# Designing a minibinder against a PadR family regulator

The target is a PadR family transcriptional regulator.

Target sequence: MKVTHSLALVALAMIQMNQEGDGYIWGYQLTKRSGVRSGVLYPQLDRMLAEGWLEDHWEERAADQKRPARRYYTLTDEGRIELGAVAHRVNTEPRFASMKGVFA

Starting binder: MSEELDRVVREARENPLSTEALQRLIRFMTRSLAALRAKGEAGDERAARKAVELLAIKVKIYEYIDSENPDVEDFERYLRILTAILRSNQ

In silico complex, binder last:
Amino acid sequence: MKVTHSLALVALAMIQMNQEGDGYIWGYQLTKRSGVRSGVLYPQLDRMLAEGWLEDHWEERAADQKRPARRYYTLTDEGRIELGAVAHRVNTEPRFASMKGVFA
Amino acid sequence: MSEELDRVVREARENPLSTEALQRLIRFMTRSLAALRAKGEAGDERAARKAVELLAIKVKIYEYIDSENPDVEDFERYLRILTAILRSNQ
Repeated sequence: MKVTHSLALVALAMIQMNQEGDGYIWGYQLTKRSGVRSGVLYPQLDRMLAEGWLEDHWEERAADQKRPARRYYTLTDEGRIELGAVAHRVNTEPRFASMKGVFA
Repeated sequence: MSEELDRVVREARENPLSTEALQRLIRFMTRSLAALRAKGEAGDERAARKAVELLAIKVKIYEYIDSENPDVEDFERYLRILTAILRSNQ
């Protein structure tokens, strides 16, 4: 998969989110955390799912809940490797200089 | 397609918070998008336009699912748009 600006932003956000807790990457937080608008974000997530980098999950709903079950993602072993490679390129390539340190 | 479209949309409309209904809707849209893109790559210009429209509405449906304040009325509108896209001229 080609490393675009949007993939770089999504990858950095996911790496940070994966480190912050139980390894669950919550879908409802991704536009804010990545800074990538949903019109670009969701197609990117679909590609990552198709590549086998992510698995998607749905939280159980309470019977009286007024919203759909929250979705979350987990990184596969391949996903961890591939996102690590993206993060490395962000840290070493000049075209990503504006992103460096944002997720430090 | 027409019979599956009607069933999937009806289940989602009647059960807008149901994980199962929403999962079936997403899987249906994903398969439909792949089929339209394949036809578009083969030269079917109408299928290519429908694929663009379907992707846009799929994004809106994801936004509904992930919203902190989901609006069922917006979701019902998205389902009508989905139906119109997939039924037009076939």

All structures and binding outcomes here are computational predictions, not measurements.

## The binder's third helix

What follows from phenylalanine in place of Tyr62 and alanine in place of Glu68? Tyr62 packs on target Tyr42 and Arg71 and hydrogen-bonds to Asp46; Glu68 grazes target Tyr28 and Arg67. The modelled interaction gets much weaker. Phenylalanine keeps the packing but cannot bond to Asp46, suggesting that the hydroxyl matters.

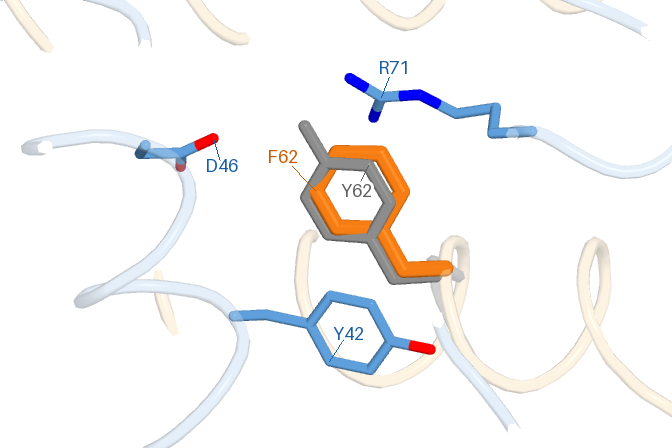
Phenylalanine in place of Tyr62 near target Tyr42, Asp46 and Arg71, with the old side chain gray, the new orange and the target blue. In every panel, a dashed line is a polar contact in that particular model; the description keeps to bonds found in a majority of the models.

How does a mutant fare with phenylalanine in place of Val59 and leucine in place of Ile65? Valine sits against target Ser38, Gly39, Tyr42 and Pro43, isoleucine against Trp58 and Arg71. The modelled interaction weakens sharply. Leucine keeps those partners, but phenylalanine trades Ser38 and Gly39 for Asp46, and binder Tyr62 loses its hydrogen bond. The ring may be too bulky.

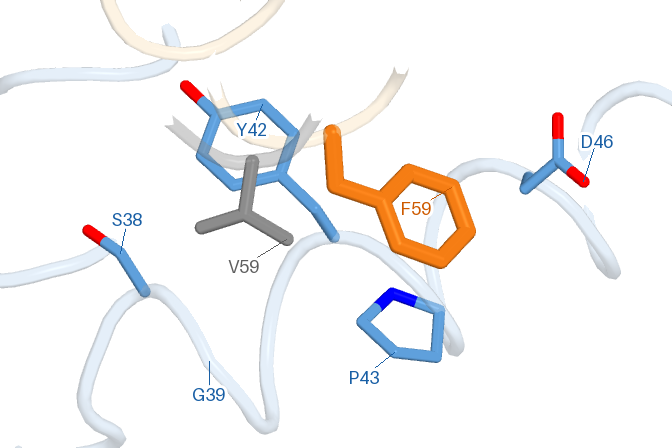
Phenylalanine in place of Val59, with target Ser38, Gly39, Tyr42, Pro43 and Asp46.

What about alanine in place of Glu63 and glycine in place of Asp66? Glu63 hydrogen-bonds to target Ser38; Asp66 bonds to target Tyr42 and forms a salt bridge with Arg71. The modelled interaction is far weaker, with no reliable placement of the binder. Neither replacement can make those bonds, and glycine may loosen the helix.

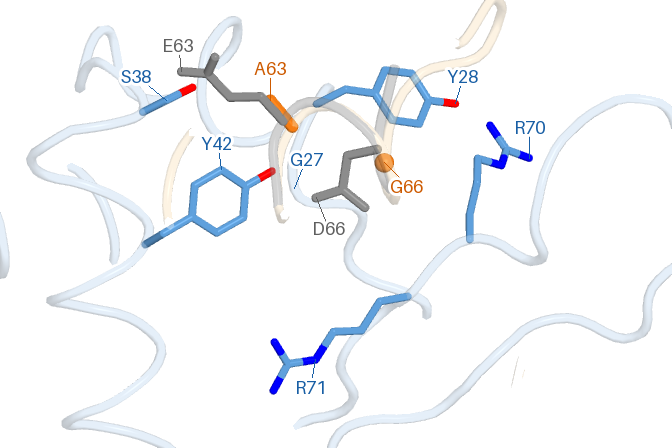
Alanine in place of Glu63 and glycine in place of Asp66, with target Ser38, Tyr42 and Arg71.

Consider proline in place of Leu17, arginine in place of Lys58 and tyrosine in place of Asp66: what happens? Leu17 lies along the target's Lys66–Pro68 loop, while Lys58 and Asp66 pair with target Asp46 and Arg71. The modelled interaction gets much weaker. No trustworthy complex emerges, so the cause is unclear, though tyrosine removes a complementary charge.

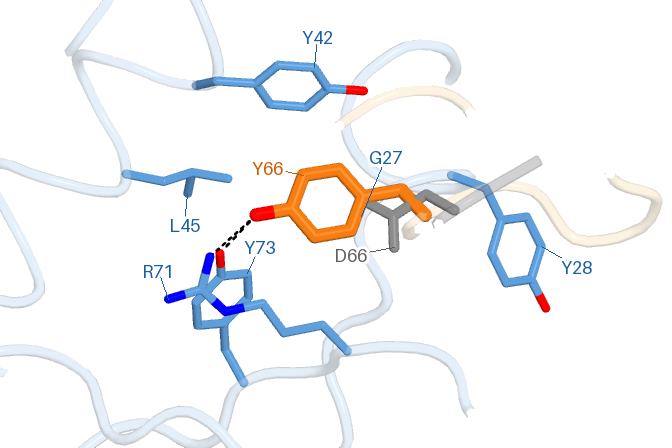
Tyrosine in place of Asp66, with target Tyr28, Tyr42, Arg71 and Tyr73.

## Around the target's loop

What comes of alanine in place of Leu55 and proline in place of Glu68? Leu55 rests on target Pro43, and Glu68 only brushes the target. The modelled interaction gets stronger, and this mutant becomes the parent sequence. The binder shifts, Ala55 makes no lasting contact, and the new proline packs on target Tyr28, its backbone bonding to Arg61. Proline may usefully stiffen the binder's loop, though neither substitution is tested alone.

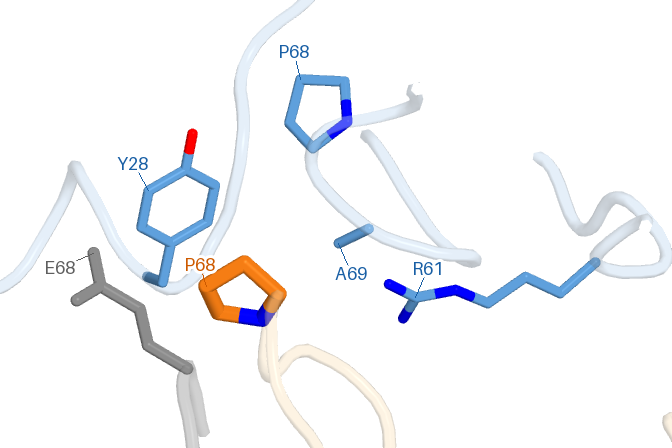
Proline in place of Glu68, with target Tyr28, Arg61, Pro68 and Ala69.

How do tryptophan in place of Leu17, glutamate in place of Gln23 and alanine in place of Ser67 combine? Leu17's backbone now bonds to target Arg70, Gln23 packs on target Trp58, and Ser67 skims target Ala69. The result is a far weaker modelled interaction. Tryptophan reaches target Arg61, Arg67 and Pro68, but the binder moves. Glu23 scarcely meets Trp58, and binder Asp66 loses its bonds to target Arg71 and Tyr73, a plausible cost.

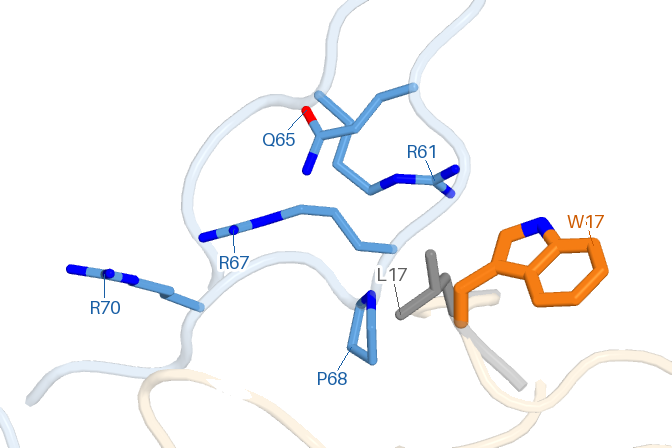
Tryptophan in place of Leu17, with target Arg61, Arg67, Pro68 and Arg70.

What is the effect of aspartate in place of Ser18 and tyrosine in place of Asp66? Ser18 grazes target Arg70; Asp66 bonds to target Tyr42, Arg71 and Tyr73. The modelled interaction weakens greatly. Asp18 finds no partner. Tyr66 packs broadly and hydrogen-bonds to Arg71 and Tyr73, but in a shifted complex without the salt bridge. A small acid probably suits this site better.

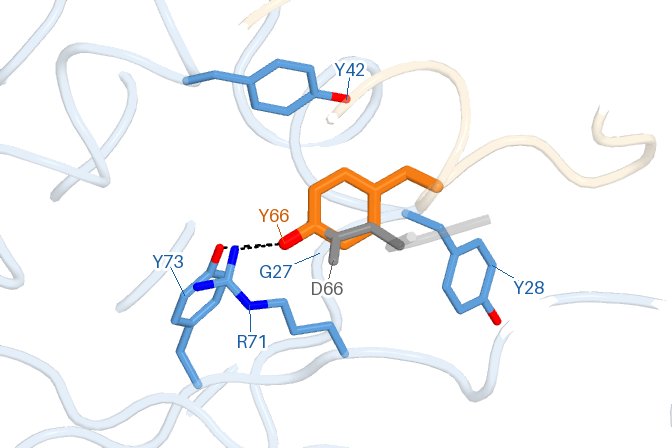
Tyrosine in place of Asp66, with target Gly27, Tyr28, Tyr42, Arg71 and Tyr73.

Suppose a mutant has tryptophan in place of Leu17, glutamate in place of Gln23 and glycine in place of Ala48: how does it do? The first two touch target Arg70 and Trp58; Ala48 has no regular partner. The modelled interaction is much weaker. The binder shifts off Arg70, Trp17 touches only target Pro68, and Glu23 hardly reaches Trp58. Glycine could also destabilize the third helix.

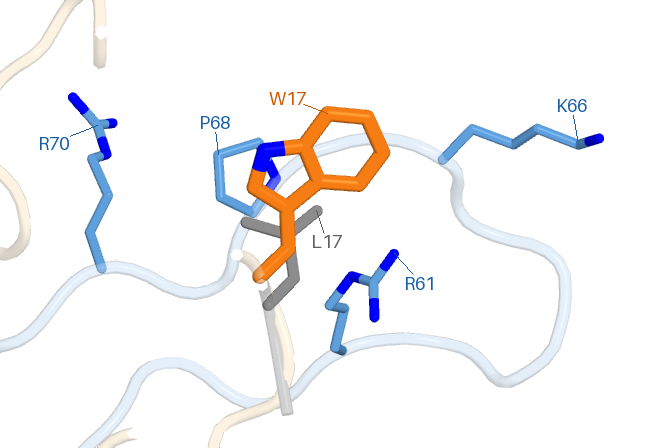
Tryptophan in place of Leu17, with target Arg61, Lys66, Pro68 and Arg70.

And with only tryptophan in place of Leu17 and glutamate in place of Gln23, which contact target Arg70 and Trp58? Again the modelled interaction gets far weaker. Glu23 hydrogen-bonds to Trp58, but the binder shifts and its Asp66 releases target Arg71 and Tyr73. This pair is thus enough to cause the loss in this parent sequence.

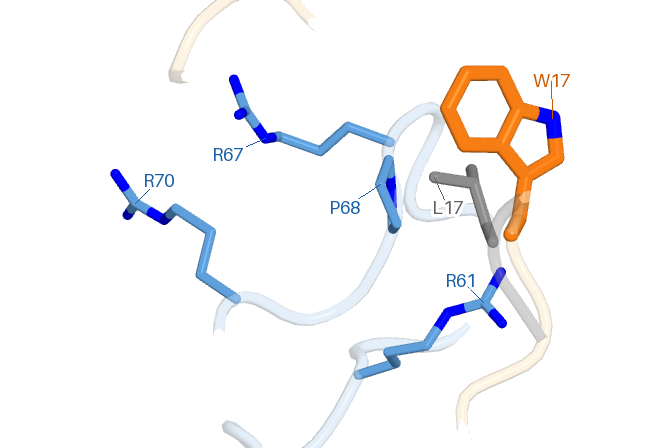
Tryptophan in place of Leu17, with target Arg61, Arg67, Pro68 and Arg70.

## Target Trp58 and the adjoining loop

What results from threonine in place of Ile26 and alanine in place of both Glu73 and Ser88? Only Ile26 steadily contacts the target, at Trp58. The modelled interaction gets weaker. Threonine still meets Trp58, but binder Tyr62 loses its bond to target Asp46. A smaller, more polar side chain may cover the tryptophan less well.

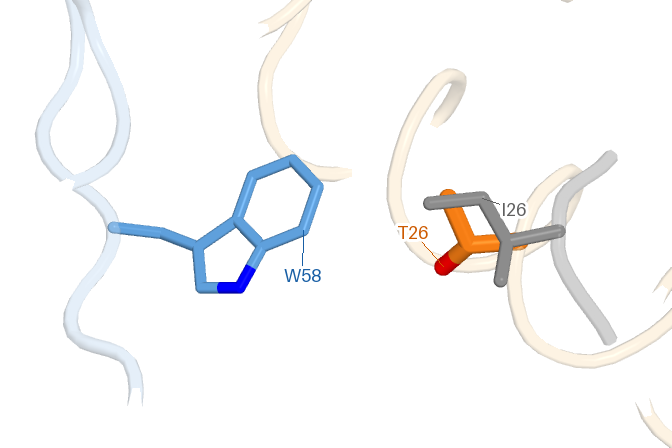
Threonine in place of Ile26, with target Trp58.

How about glutamate in place of Gln23, alanine in place of Ser67 and serine in place of Asp71? Gln23 lies on target Trp58, Ser67 brushes target Ala69, and Asp71 has no steady contact. The modelled interaction strengthens, making this the parent sequence. Glu23 stays on Trp58, Ala67's backbone bonds to target Arg67 and Arg70, and binder Leu17 returns to the target's loop. These backbone bonds may help, although the credit cannot be divided.

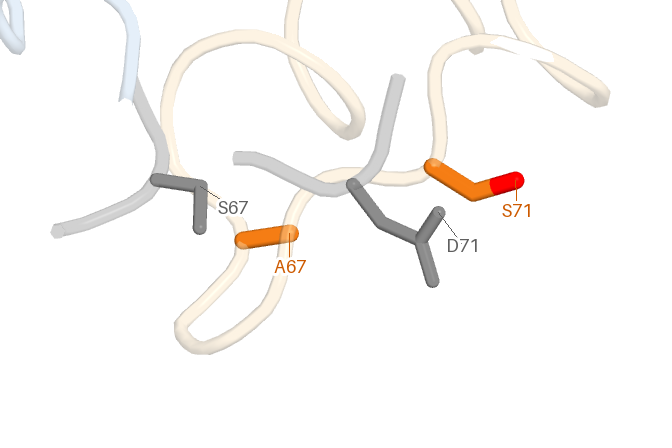
Alanine in place of Ser67 and serine in place of Asp71, with no target residue near enough to draw.

What happens now with tryptophan in place of Leu17 and glycine in place of Ala48? Leu17 packs along target Lys66–Pro68, its backbone bonded to Arg61; Ala48 has no lasting contact. The modelled interaction is weaker. Tryptophan keeps all of leucine's partners, though binder Asp66 loses a backbone bond to target Arg70. Glycine's poor helix propensity may be responsible.

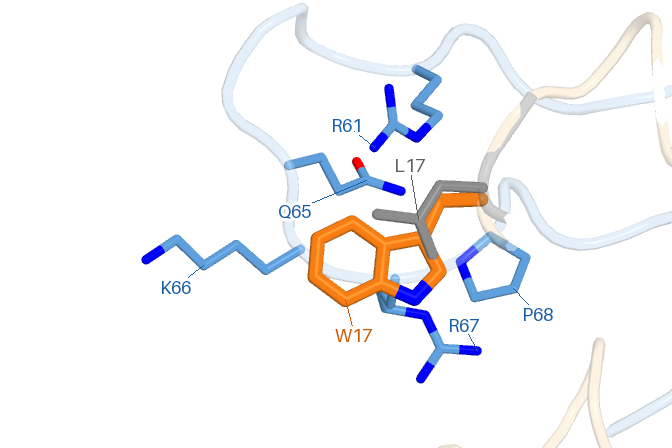
Tryptophan in place of Leu17, with target Arg61, Lys66, Arg67 and Pro68.

Where do lysine in place of Leu17, asparagine in place of Ile26 and tyrosine in place of Ile65 lead? Leu17 lines the target's loop, and both isoleucines pack on target Trp58 and Arg71. The modelled interaction becomes much weaker, and the binder's position is uncertain. Asparagine gives up nonpolar surface, and the positively charged loop may repel lysine.

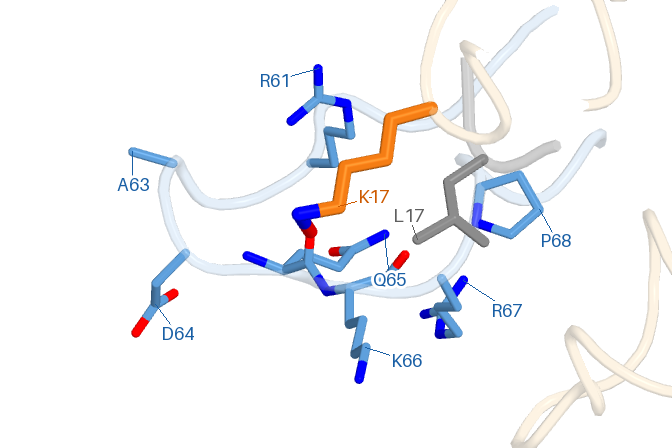
Lysine in place of Leu17, with target Arg61, Lys66, Arg67 and Pro68.

What do tryptophan in place of Leu17 and threonine in place of Ala55 bring? Leu17 holds target Arg61 and Lys66–Pro68, while Ala55 has no steady partner. The modelled interaction gets stronger, and both substitutions enter the parent sequence. Trp17 keeps the loop contacts, Thr55 brushes target Pro43, and binder Val59 regains target Ser38. The contacts explain little, but tryptophan's effect appears to depend on the surrounding sequence.

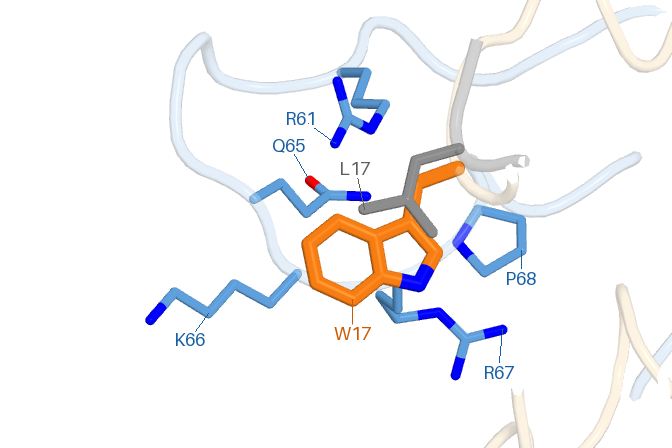
Tryptophan in place of Leu17, with target Arg61, Gln65, Lys66, Arg67 and Pro68.

## Along the third helix

How does the binder respond to phenylalanine in place of Ile65 and isoleucine in place of Ala67? Ile65 packs on target Trp58 and Arg71, and both backbones bond to target Arg67. The modelled interaction weakens markedly. Phe65 keeps only Trp58, and Ile67 meets target Tyr28. Both backbone bonds vanish, as does binder Tyr62's bond to target Asp46, perhaps through crowding.

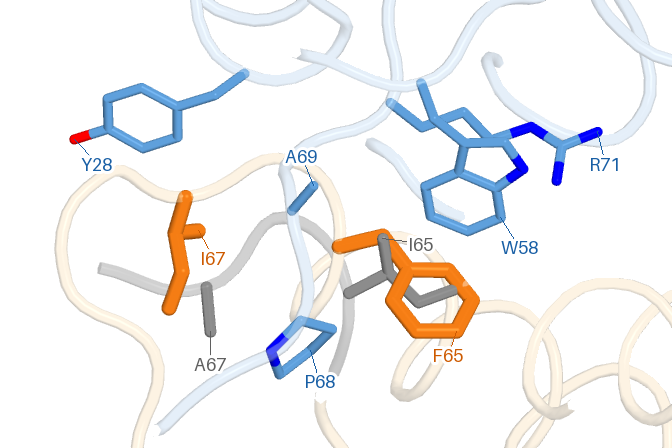
Phenylalanine in place of Ile65 and isoleucine in place of Ala67, with target Tyr28, Trp58 and Arg71.

What of glutamine in place of Thr19, phenylalanine in place of Lys58 and methionine in place of Val59? The originals touch target Trp58, Asp46 and the Ser38–Pro43 stretch, respectively. The modelled interaction is far weaker, without a dependable binding arrangement. Losing the Asp46 salt bridge and lengthening residue 59 are both possible causes.

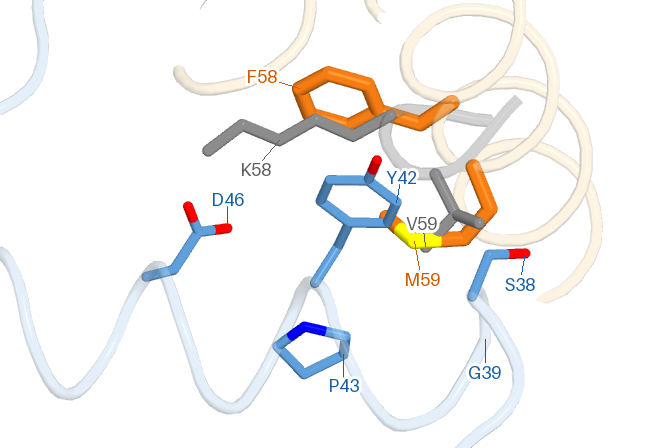
Phenylalanine in place of Lys58 and methionine in place of Val59, with target Ser38, Tyr42, Pro43 and Asp46.

What changes with glutamine in place of Tyr62 and valine in place of Tyr64? Tyr62 engages target Tyr42 and Asp46, and Tyr64 lies on target Pro68. The modelled interaction gets much weaker. Gln62 bonds to target Arg71 instead of Asp46, Val64 loses contact, and binder Trp17 gives up most of its loop contacts. The tyrosines' reach probably matters.

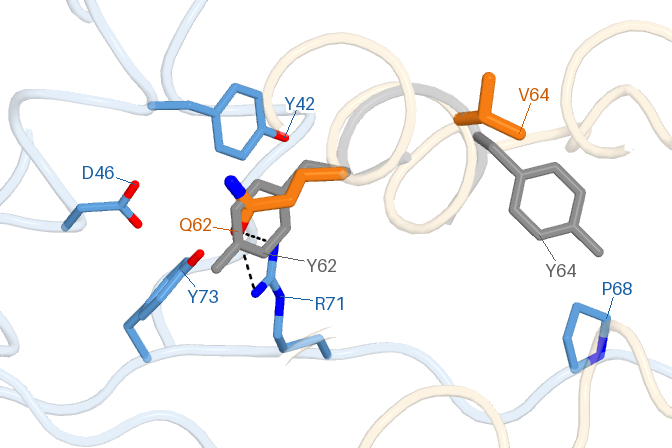
Glutamine in place of Tyr62 and valine in place of Tyr64, with target Tyr42, Asp46, Pro68 and Arg71.

How does a mutant with valine in place of Pro16, tryptophan in place of Tyr62 and asparagine in place of Ile65 compare? Pro16 grazes target Pro68, Tyr62 bonds to target Asp46, and Ile65 covers target Trp58. A much weaker modelled interaction results. Trp62 packs more widely but misses Asp46. Asn65 gains bonds to the target's backbone, yet it and binder Ile26 leave Trp58. The additions apparently cannot repay those losses.

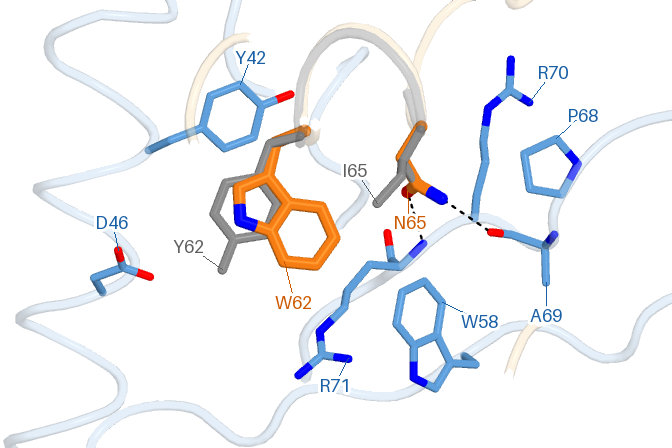
Tryptophan in place of Tyr62 and asparagine in place of Ile65, with target Tyr42, Asp46, Trp58 and Arg71.

## What the target wants

The best design carries Trp17, Glu23, Thr55, Ala67, Pro68 and Ser71, and its modelled interaction is far stronger than the starting binder's.

Final binder: MSEELDRVVREARENPWSTEALERLIRFMTRSLAALRAKGEAGDERAARKAVELTAIKVKIYEYIDAPNPSVEDFERYLRILTAILRSNQ

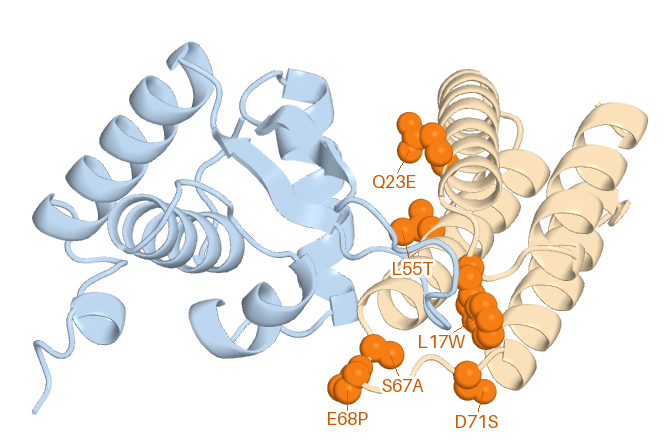
The final complex, with the target pale blue, the binder pale orange and side chains that differ from the start as orange spheres.

Although no substitution is tested alone, the predictions favor a consistent pattern. On the target's helices, they favor compact Val59 against Gly39 and Pro43, with Lys58 and Tyr62 bonding to Asp46. Two binder acids, Glu63 and Asp66, hydrogen-bond to target Ser38 and Tyr42.

Target Trp58 suits aliphatic cover from binder Leu22, Ile26 and Ile65, flanked by Thr19 and Glu23. The target's Lys66–Pro68 loop takes packing from binder Tyr64, Pro70 and, depending on context, leucine or tryptophan at 17. Small Ala67 and rigid Pro68 on the binder offer backbone bonds to target Arg67.

The predictions argue against bulk at binder positions 59 and 67, replacing Tyr62 or Asp66, polar or aromatic residues at 65, polar ones at 26, and glycine within the third helix.